# Side-chain changes in a minibinder against a CP12 domain-containing protein

The starting design was an 85-residue minibinder, modelled with its first and fourth helices lying against a largely helical site on a CP12 domain-containing protein.

Target sequence: MKTIDEHIQKDQSEIQDAKAQGNDAKVRHLTDEIHSLEEYKDHHPEDKHDPNALELFCDANPDEPECRVYDD

Starting design: SEIKRLRKQAVKVLKNLDSEGIAIRVLNLLEKAARLAGSSEARSRISSLRSMVKGFGGDSEEFKIYQLDITRRMMAILAILKAQQ

A model of the two together, with the target as the first chain:
């Protein structure tokens, strides 16, 4: 089972590989994902699980109507 | 309304977005809703996102790198469809 900290570490490693390949779009997406994960971690300090993409989106956009209805 | 039902179902499937297959299921639901809404903008965005997702060729690690961007684009399509109801 992966934790949010392990996810961040993996993304940091993936950025190094993407930079070596010259894949700027991948670097940009990984950087944005790390930022979103760190923000989620700050908002949920006792929660160590690895959030999925919808959880990250809704944490950053809590007023979105779809986020209010589907918070499992 | 059928459009609202499709949007809600799309979000439920999107909750478990972990692969190209799940992404295609979400896009198919959104396409049905876009056609019912008569939304050429939503259909254009769905087509573009479908092409991006299929470009990964089933590579699950590549898909995972772009999961958040894919989710953001899907939510933007949902917002367009909601505004055009």
């Amino acid at each position: 089972m992966k934790t949010i900290d392990e996810h961040i570490q993996k993304d940091q490693s993936e950025i190094q590989d993407a930079k070596a390949q010259g894949n700027d779009a991948k670097v940009r997406h990984l950087t944005d994902e790390i930022h979103s994960l760190e923000e989620y971690k700050d908002h949920h300090p006792e929660d160590k699980h690895d959030p999925n993409a919808l959880e990250l989106f809704c944490d950053a956009n809590p007023d979105e109507p779809e986020c209010r209805v589907y918070d499992d | 309304s059928e459009i609202k039902r499709l949007r809600k179902q799309a979000v439920k499937v999107l909750k478990n977005l972990d692969s190209e297959g799940i992404a295609i299921r979400v896009l198919n639901l959104l396409e049905k809703a876009a056609r019912l809404a008569g939304s050429s903008e939503a259909r254009s965005r769905i087509s573009s996102l479908r092409s991006m997702v299929k470009g990964f060729g089933g590579d699950s690690e590549e898909f995972k790198i772009y999961q958040l961007d894919i989710t953001r684009r899907m939510m933007a399509i949902l917002a367009i469809l909601k505004a055009q109801q």

Binder helix 4 supplied most of the interface. Its Thr71, Arg72 and Met75 gathered around target Phe57, with Thr71 also reaching Ala53 and Leu54, and Arg72 forming a salt bridge to Asp32. Earlier in that helix, Ile65 rested on target Lys26 and Leu30, Tyr66 and Asp69 met target His29, and Glu61 paired with target Lys10. From helix 1, Arg7 and Val11 contacted target Glu66, and Lys15 contacted target Asn52 and Leu54.

All structures and changes in binding described here were predicted, and none was measured. Each round was compared with the parent sequence, meaning the best design up to that point.

## Round 1: E62R and L68F

The changes E62R and L68F, both in helix 4, were disfavored by the calculation. Glu62 had made no lasting contact, while Leu68 had sat loosely among target residues including Glu33, Ala53, Leu56 and Phe57. The variant could not be placed reliably on the target, so crowding by the larger ring was only a possible explanation.

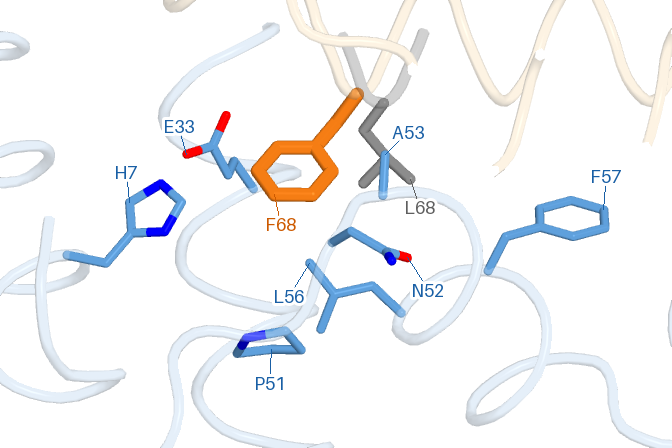
L68F near target Glu33, Ala53, Leu56 and Phe57, with the old side chain in gray, the new one in orange and target residues in blue. In every panel, a dashed line is a polar contact in that particular model; the discussion ignores those that don't recur across predictions.

## Round 2: D69Q and T71W

The predicted effect of D69Q with T71W was negative. In the parent sequence, Asp69 lay against target His29, and Thr71 fitted against target Ala53, Leu54 and Phe57. Tryptophan may have been too large for a space occupied by threonine, but the new contacts were uncertain and the lost charge at 69 could also have mattered.

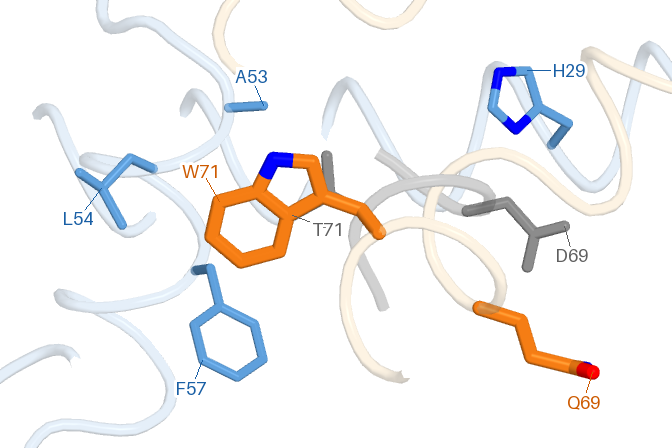
T71W and D69Q with target His29, Ala53, Leu54 and Phe57.

## Round 3: R7S and I65S

R7S and I65S left predicted binding about the same, and the parent sequence was retained. Ser7 gave up the salt bridge to target Glu66. Ser65 exchanged packing against target Lys26 and Leu30 for a hydrogen bond to Glu14, while binder Tyr66 gained contact with Lys26. These gains may have offset the losses.

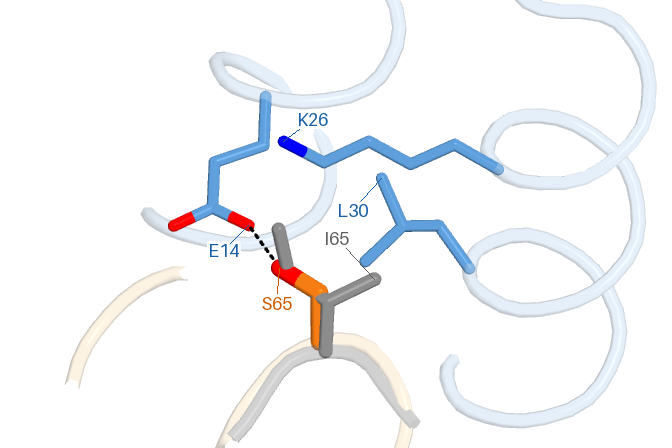
I65S with target Glu14, Lys26 and Leu30.

## Round 4: I65Q and K82F

The variant carrying I65Q and K82F, at opposite ends of helix 4, was expected to be a weaker binder. Its position on the target was unresolved. Glutamine put a longer, polar chain where isoleucine had met target Lys26 and Leu30, and phenylalanine removed a positive charge near target Glu66. Either could have been costly.

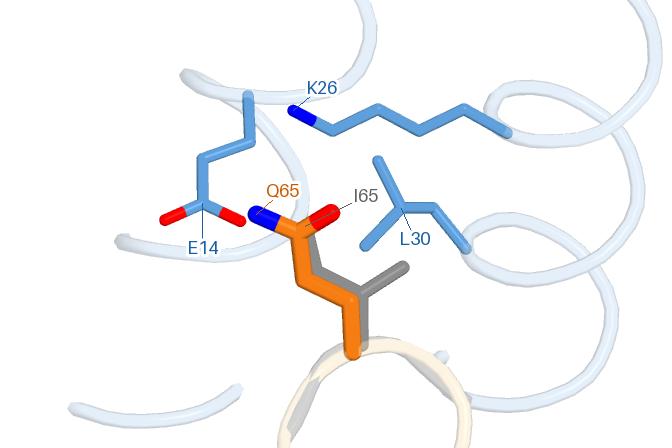
I65Q beside target Glu14, Lys26 and Leu30.

## Round 5: V11Y and E61R

The predicted effect of V11Y with E61R was neutral, and neither was kept. Tyr11 preserved valine's contact with target Glu66, hydrogen-bonded to its backbone, and also reached Leu54 and Tyr70. Arg61 traded the salt bridge to target Lys10 for one to Glu14, previously a like-charged neighbor. The contacts did not explain why this apparently richer interface brought no gain.

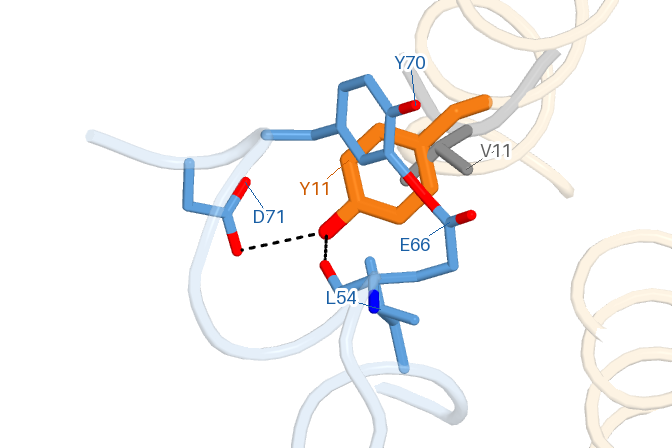
V11Y with target Leu54, Glu66, Tyr70 and Asp71.

## Round 6: V11H and I65E

With V11H and I65E, the design was less likely to bind, by the model. Two nonpolar contact residues became polar: Val11, which had touched target Glu66, and Ile65, which had touched target Lys26 and Leu30. Glu65 might have been repelled by nearby target Glu14, although no dependable structure was available to show this.

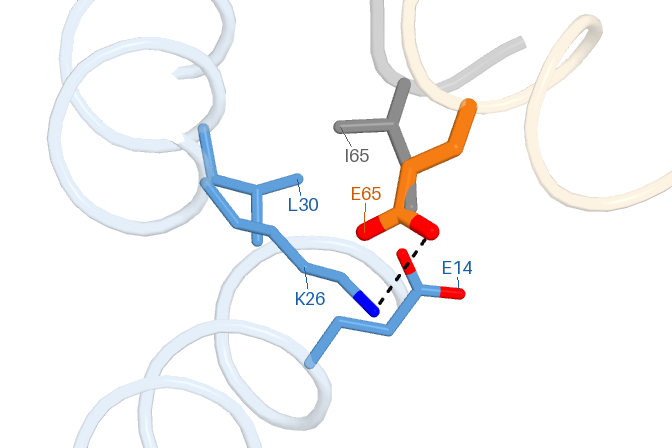
I65E near target Glu14, Lys26 and Leu30.

## Round 7: K8I and L68Q

Combining K8I in helix 1 with L68Q in helix 4 had a negative predicted effect. Lys8 had only grazed target Tyr70, and the contacts of Leu68 had also been light. The variant's binding mode was uncertain, but a polar amide may have been a poor match for target Ala53, Leu56 and Phe57.

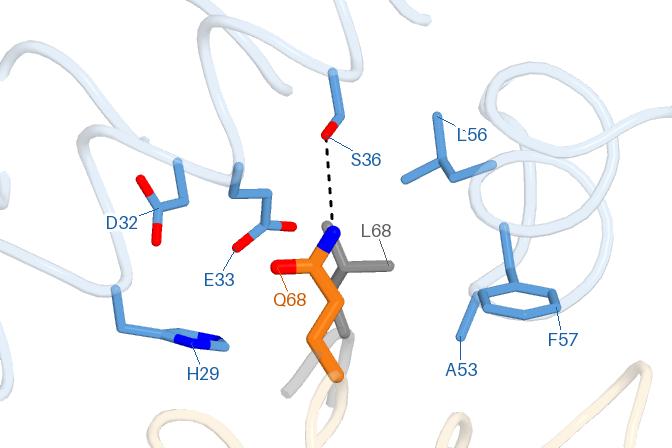
L68Q among target Asp32, Glu33, Ser36, Ala53, Leu56 and Phe57.

## Round 8: K15N and M75R

K15N with M75R was strongly disfavored by the calculation. Lys15 had made a backbone hydrogen bond with target Asn52 and leaned on Leu54, while Met75 had lain against target Phe57 and Glu66. No trustworthy arrangement emerged for the variant. A charged group at 75 plausibly disrupted the nonpolar packing around Phe57, even with an acidic residue close by.

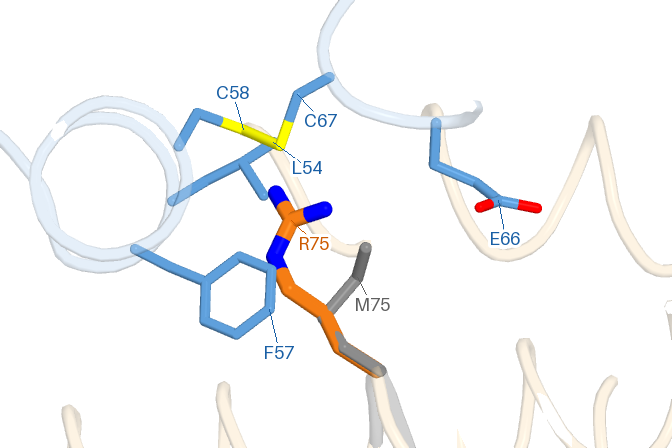
M75R, laid onto the pose of the parent sequence, with target Leu54, Phe57, Cys58, Glu66 and Cys67.

## Round 9: R7K and K8L

The neighboring helix 1 changes R7K and K8L made no clear difference to predicted binding and were not carried forward. The shorter Lys7 only brushed target Glu66, losing the salt bridge, whereas Leu8 picked up a nonpolar contact with target Val69. As in round 3, the bridge appeared expendable when another contact was gained.

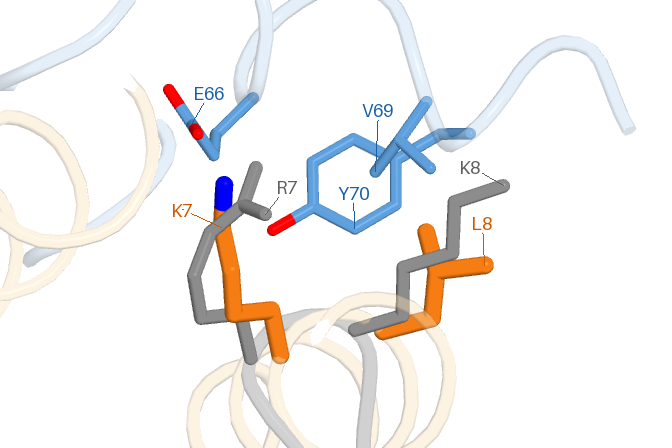
K8L and R7K with target Glu66, Val69 and Tyr70.

## Round 10: I65Y and M75I

I65Y and M75I gave a design expected to bind more weakly. The model could not settle on a placement, leaving the fate of the contacts with target Lys26, Leu30 and Phe57 unknown. Both new residues offered nonpolar surface, which pointed toward shape: tyrosine is bulkier than isoleucine, and isoleucine lacks methionine's flexible reach.

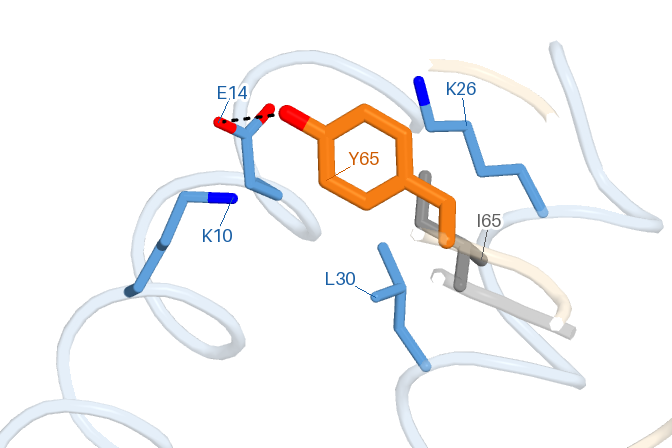
I65Y with target Lys10, Glu14, Lys26 and Leu30.

## Round 11: Y66E and L68V

Y66E and L68V made binding less likely, by the model. The first removed the ring that had rested on target His29, and the second shortened a side chain already in only light contact. Valine also suits a helix less well than leucine. These explanations remained tentative because the complex was poorly defined.

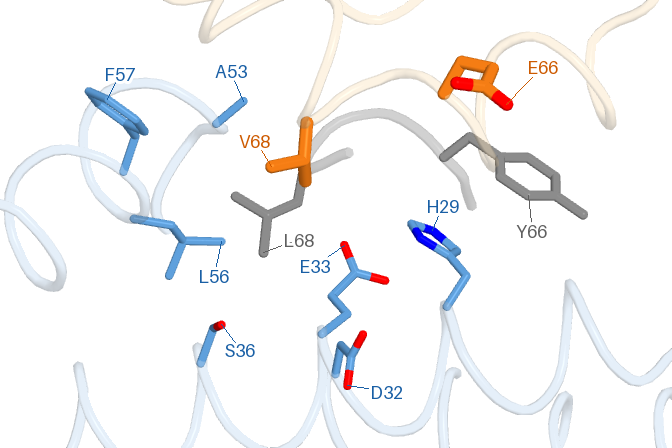
L68V and Y66E with target His29, Glu33, Ala53, Leu56 and Phe57.

## Round 12: Y66F and M75W

For Y66F with M75W, the predicted effect was large and negative. Phe66 retained an aromatic ring like the one that had met target His29, whereas Trp75 added considerable rigid bulk where methionine had met target Phe57 and Glu66. M75W was therefore the likelier cause, though it was not tested alone and the new contacts could not be established.

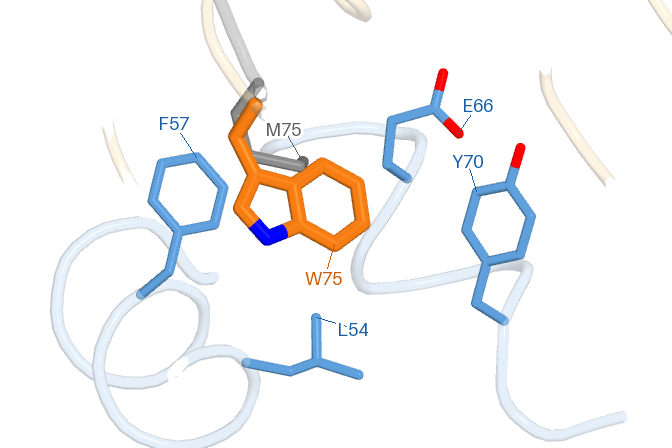
M75W with target Leu54, Phe57, Glu66 and Tyr70.

## Round 13: E61P and M75L

The pair E61P and M75L was disfavored by the calculation, so the starting design remained the parent sequence. The variant lacked a reliable bound structure. Proline could not reproduce the salt bridge to target Lys10 and may have disturbed helix 4, while branched leucine may have fitted against target Phe57 less well than methionine.

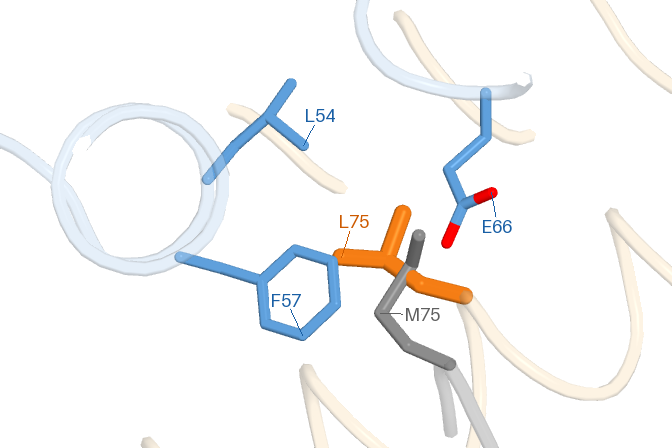
M75L beside target Leu54, Phe57 and Glu66.

## Round 14: K15A and K82R

The variant with K15A and K82R was expected to be a stronger binder and became the parent sequence. Lys82 had scarcely reached the target, but Arg82 formed salt bridges with target Glu64 and Glu66 and lay against Pro65. Ala15 kept the backbone hydrogen bond with target Asn52 while losing contact with Leu54. The gain probably came from arginine, whose broad charged group can engage neighboring carboxylates, although the changes were not separated.

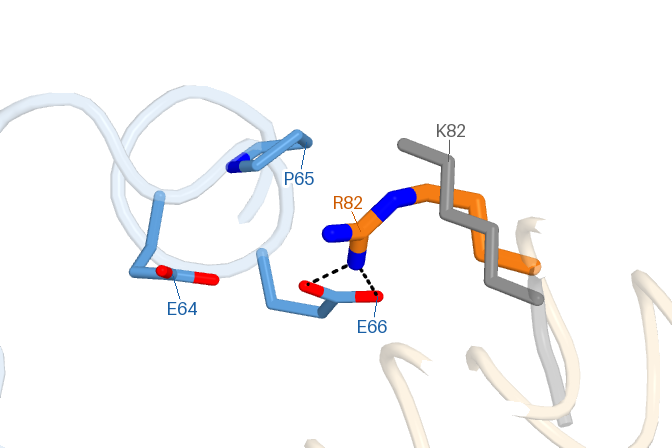
K82R with target Glu64, Pro65 and Glu66.

## Round 15: R7K and R82L

R7K with R82L had a negative predicted effect, and both were discarded. Leu82 still touched target Pro65 but could not pair with Glu64 or Glu66, and Lys7 did not hold the bridge that Arg7 had made to Glu66. Since R7K had been tolerated alongside K8L, the result suggested that the charge at 82 mattered.

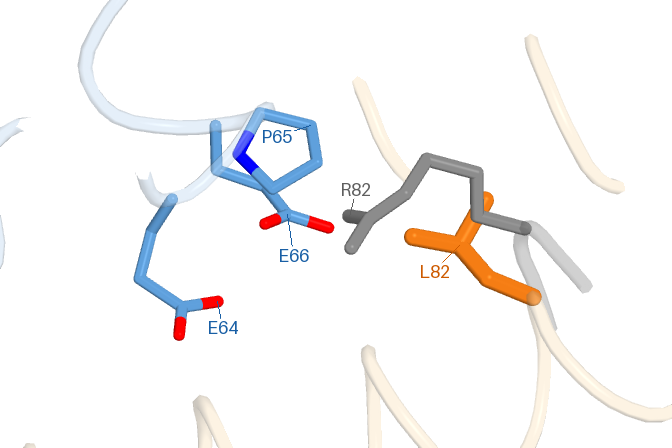
R82L beside target Glu64, Pro65 and Glu66.

## Round 16: I65V and Q67E

The helix 4 changes I65V and Q67E were favored by the calculation and carried forward. Val65 kept isoleucine's contacts with target Lys26 and Leu30, and Glu67, like glutamine, only skimmed target Ala53. The changed residues thus explained little directly. Binder Leu68 did gain packing against Ala53, possibly because the helix sat more closely.

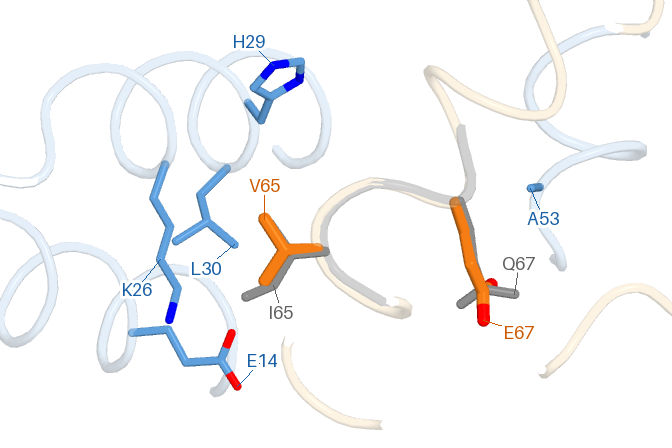
I65V and Q67E with target Glu14, Lys26, His29, Leu30 and Ala53.

## Round 17: A15E and T71V

After A15E and T71V, the design was less likely to bind, by the model, and the parent sequence stood. Both positions kept their contacts, with Glu15 adding target Leu54 and Val71 adding target Phe57. The contacts therefore did not account for the decline. The new negative charge or the loss of threonine's hydroxyl may have carried a cost.

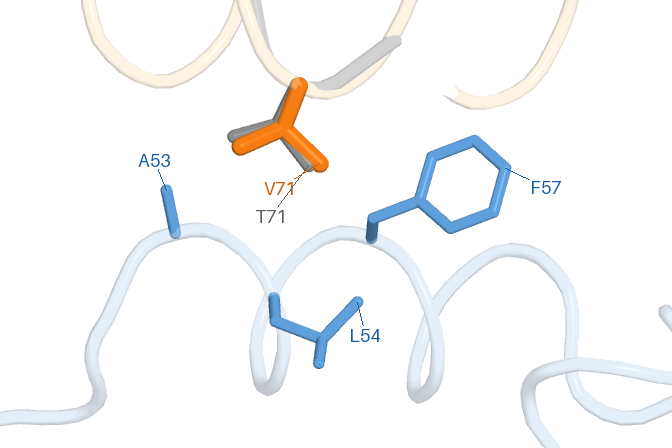
T71V with target Ala53, Leu54 and Phe57.

## Round 18: Y66Q and L68S

Y66Q and L68S produced a design expected to be a far weaker binder, and it was set aside. Gln66 lost tyrosine's contact with target His29, and Ser68 lost leucine's contacts with target Ala53 and Leu56. The binder shifted, with Val65 leaving target Lys26 and Leu30 and Asp69 leaving His29. A new backbone hydrogen bond between Val65 and His29, and packing of Glu67 against Ala53, apparently did not compensate. One or both of the replaced residues seemed to hold helix 4 in position.

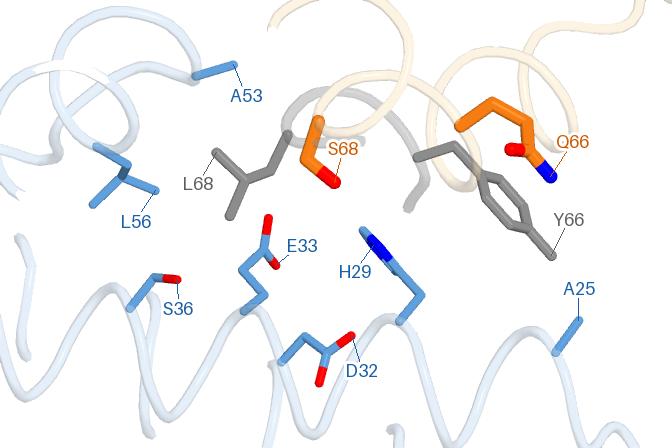
L68S and Y66Q with target Ala25, His29, Glu33, Ala53 and Leu56.

## Round 19: V11L and K64R

The predicted effect of V11L with K64R was positive, and both were kept. Leu11 maintained contact with target Glu66 and extended to Leu54. Lys64 had only brushed target Glu33, whereas Arg64 formed salt bridges with target Asp11, Glu14 and Glu33, hydrogen-bonded to His7, and lay along Met1 and Lys10. The acidic cluster presumably outweighed the like charge of Lys10, though the share due to each change was unknown.

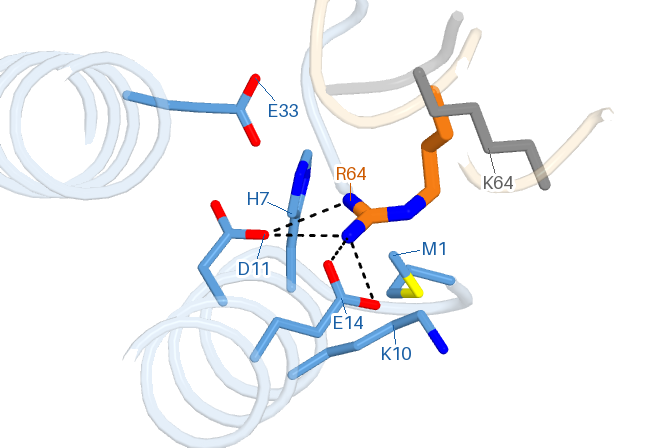
K64R with target Met1, His7, Lys10, Asp11, Glu14 and Glu33.

## The resulting design

The best design came from round 19 and carried V11L, K15A, K64R, I65V, Q67E and K82R. It was expected to be a far stronger binder than the starting design, and its interface was modelled with confidence.

Final sequence: SEIKRLRKQALKVLANLDSEGIAIRVLNLLEKAARLAGSSEARSRISSLRSMVKGFGGDSEEFRVYELDITRRMMAILAILRAQQ

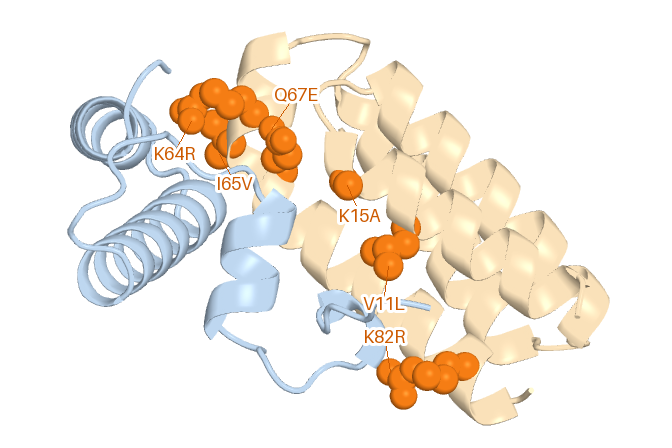
The whole final complex, with the target in pale blue, the binder in pale orange and the side chains that differ from the start as orange spheres.

## What this target wants from a binder

The predictions favored a closely fitted, largely nonpolar center on helix 4, flanked by arginines that reached acidic patches. Binder Arg64 engaged target Asp11, Glu14 and Glu33, and binder Arg82 engaged target Glu64 and Glu66, where lysines had made little contact. Binder Arg72 paired with target Asp32 but was never varied. Because all changes came in pairs, preferences at single positions were inferences.

In the center, the calculation favored Leu68 against target Ala53 and Leu56, the small Thr71 against Ala53 and Leu54, and the flexible Met75 against Leu54 and Phe57. Tyr66 and Asp69 covered target His29. Every variant that altered one of these binder residues was disfavored. Position 65 suited a compact side chain, with valine in the best design and serine tolerated. Helix 1 appeared more permissive, and the favored design had Arg7 and Leu11 against target Glu66, with alanine sufficient for the backbone hydrogen bond at 15.

The predictions argued against charge, bulk or branching at 75, polar or differently sized residues at 68, tryptophan or valine at 71, long or bulky residues at 65, and nonpolar residues at 82. Additional contacts alone did not ensure better predicted binding.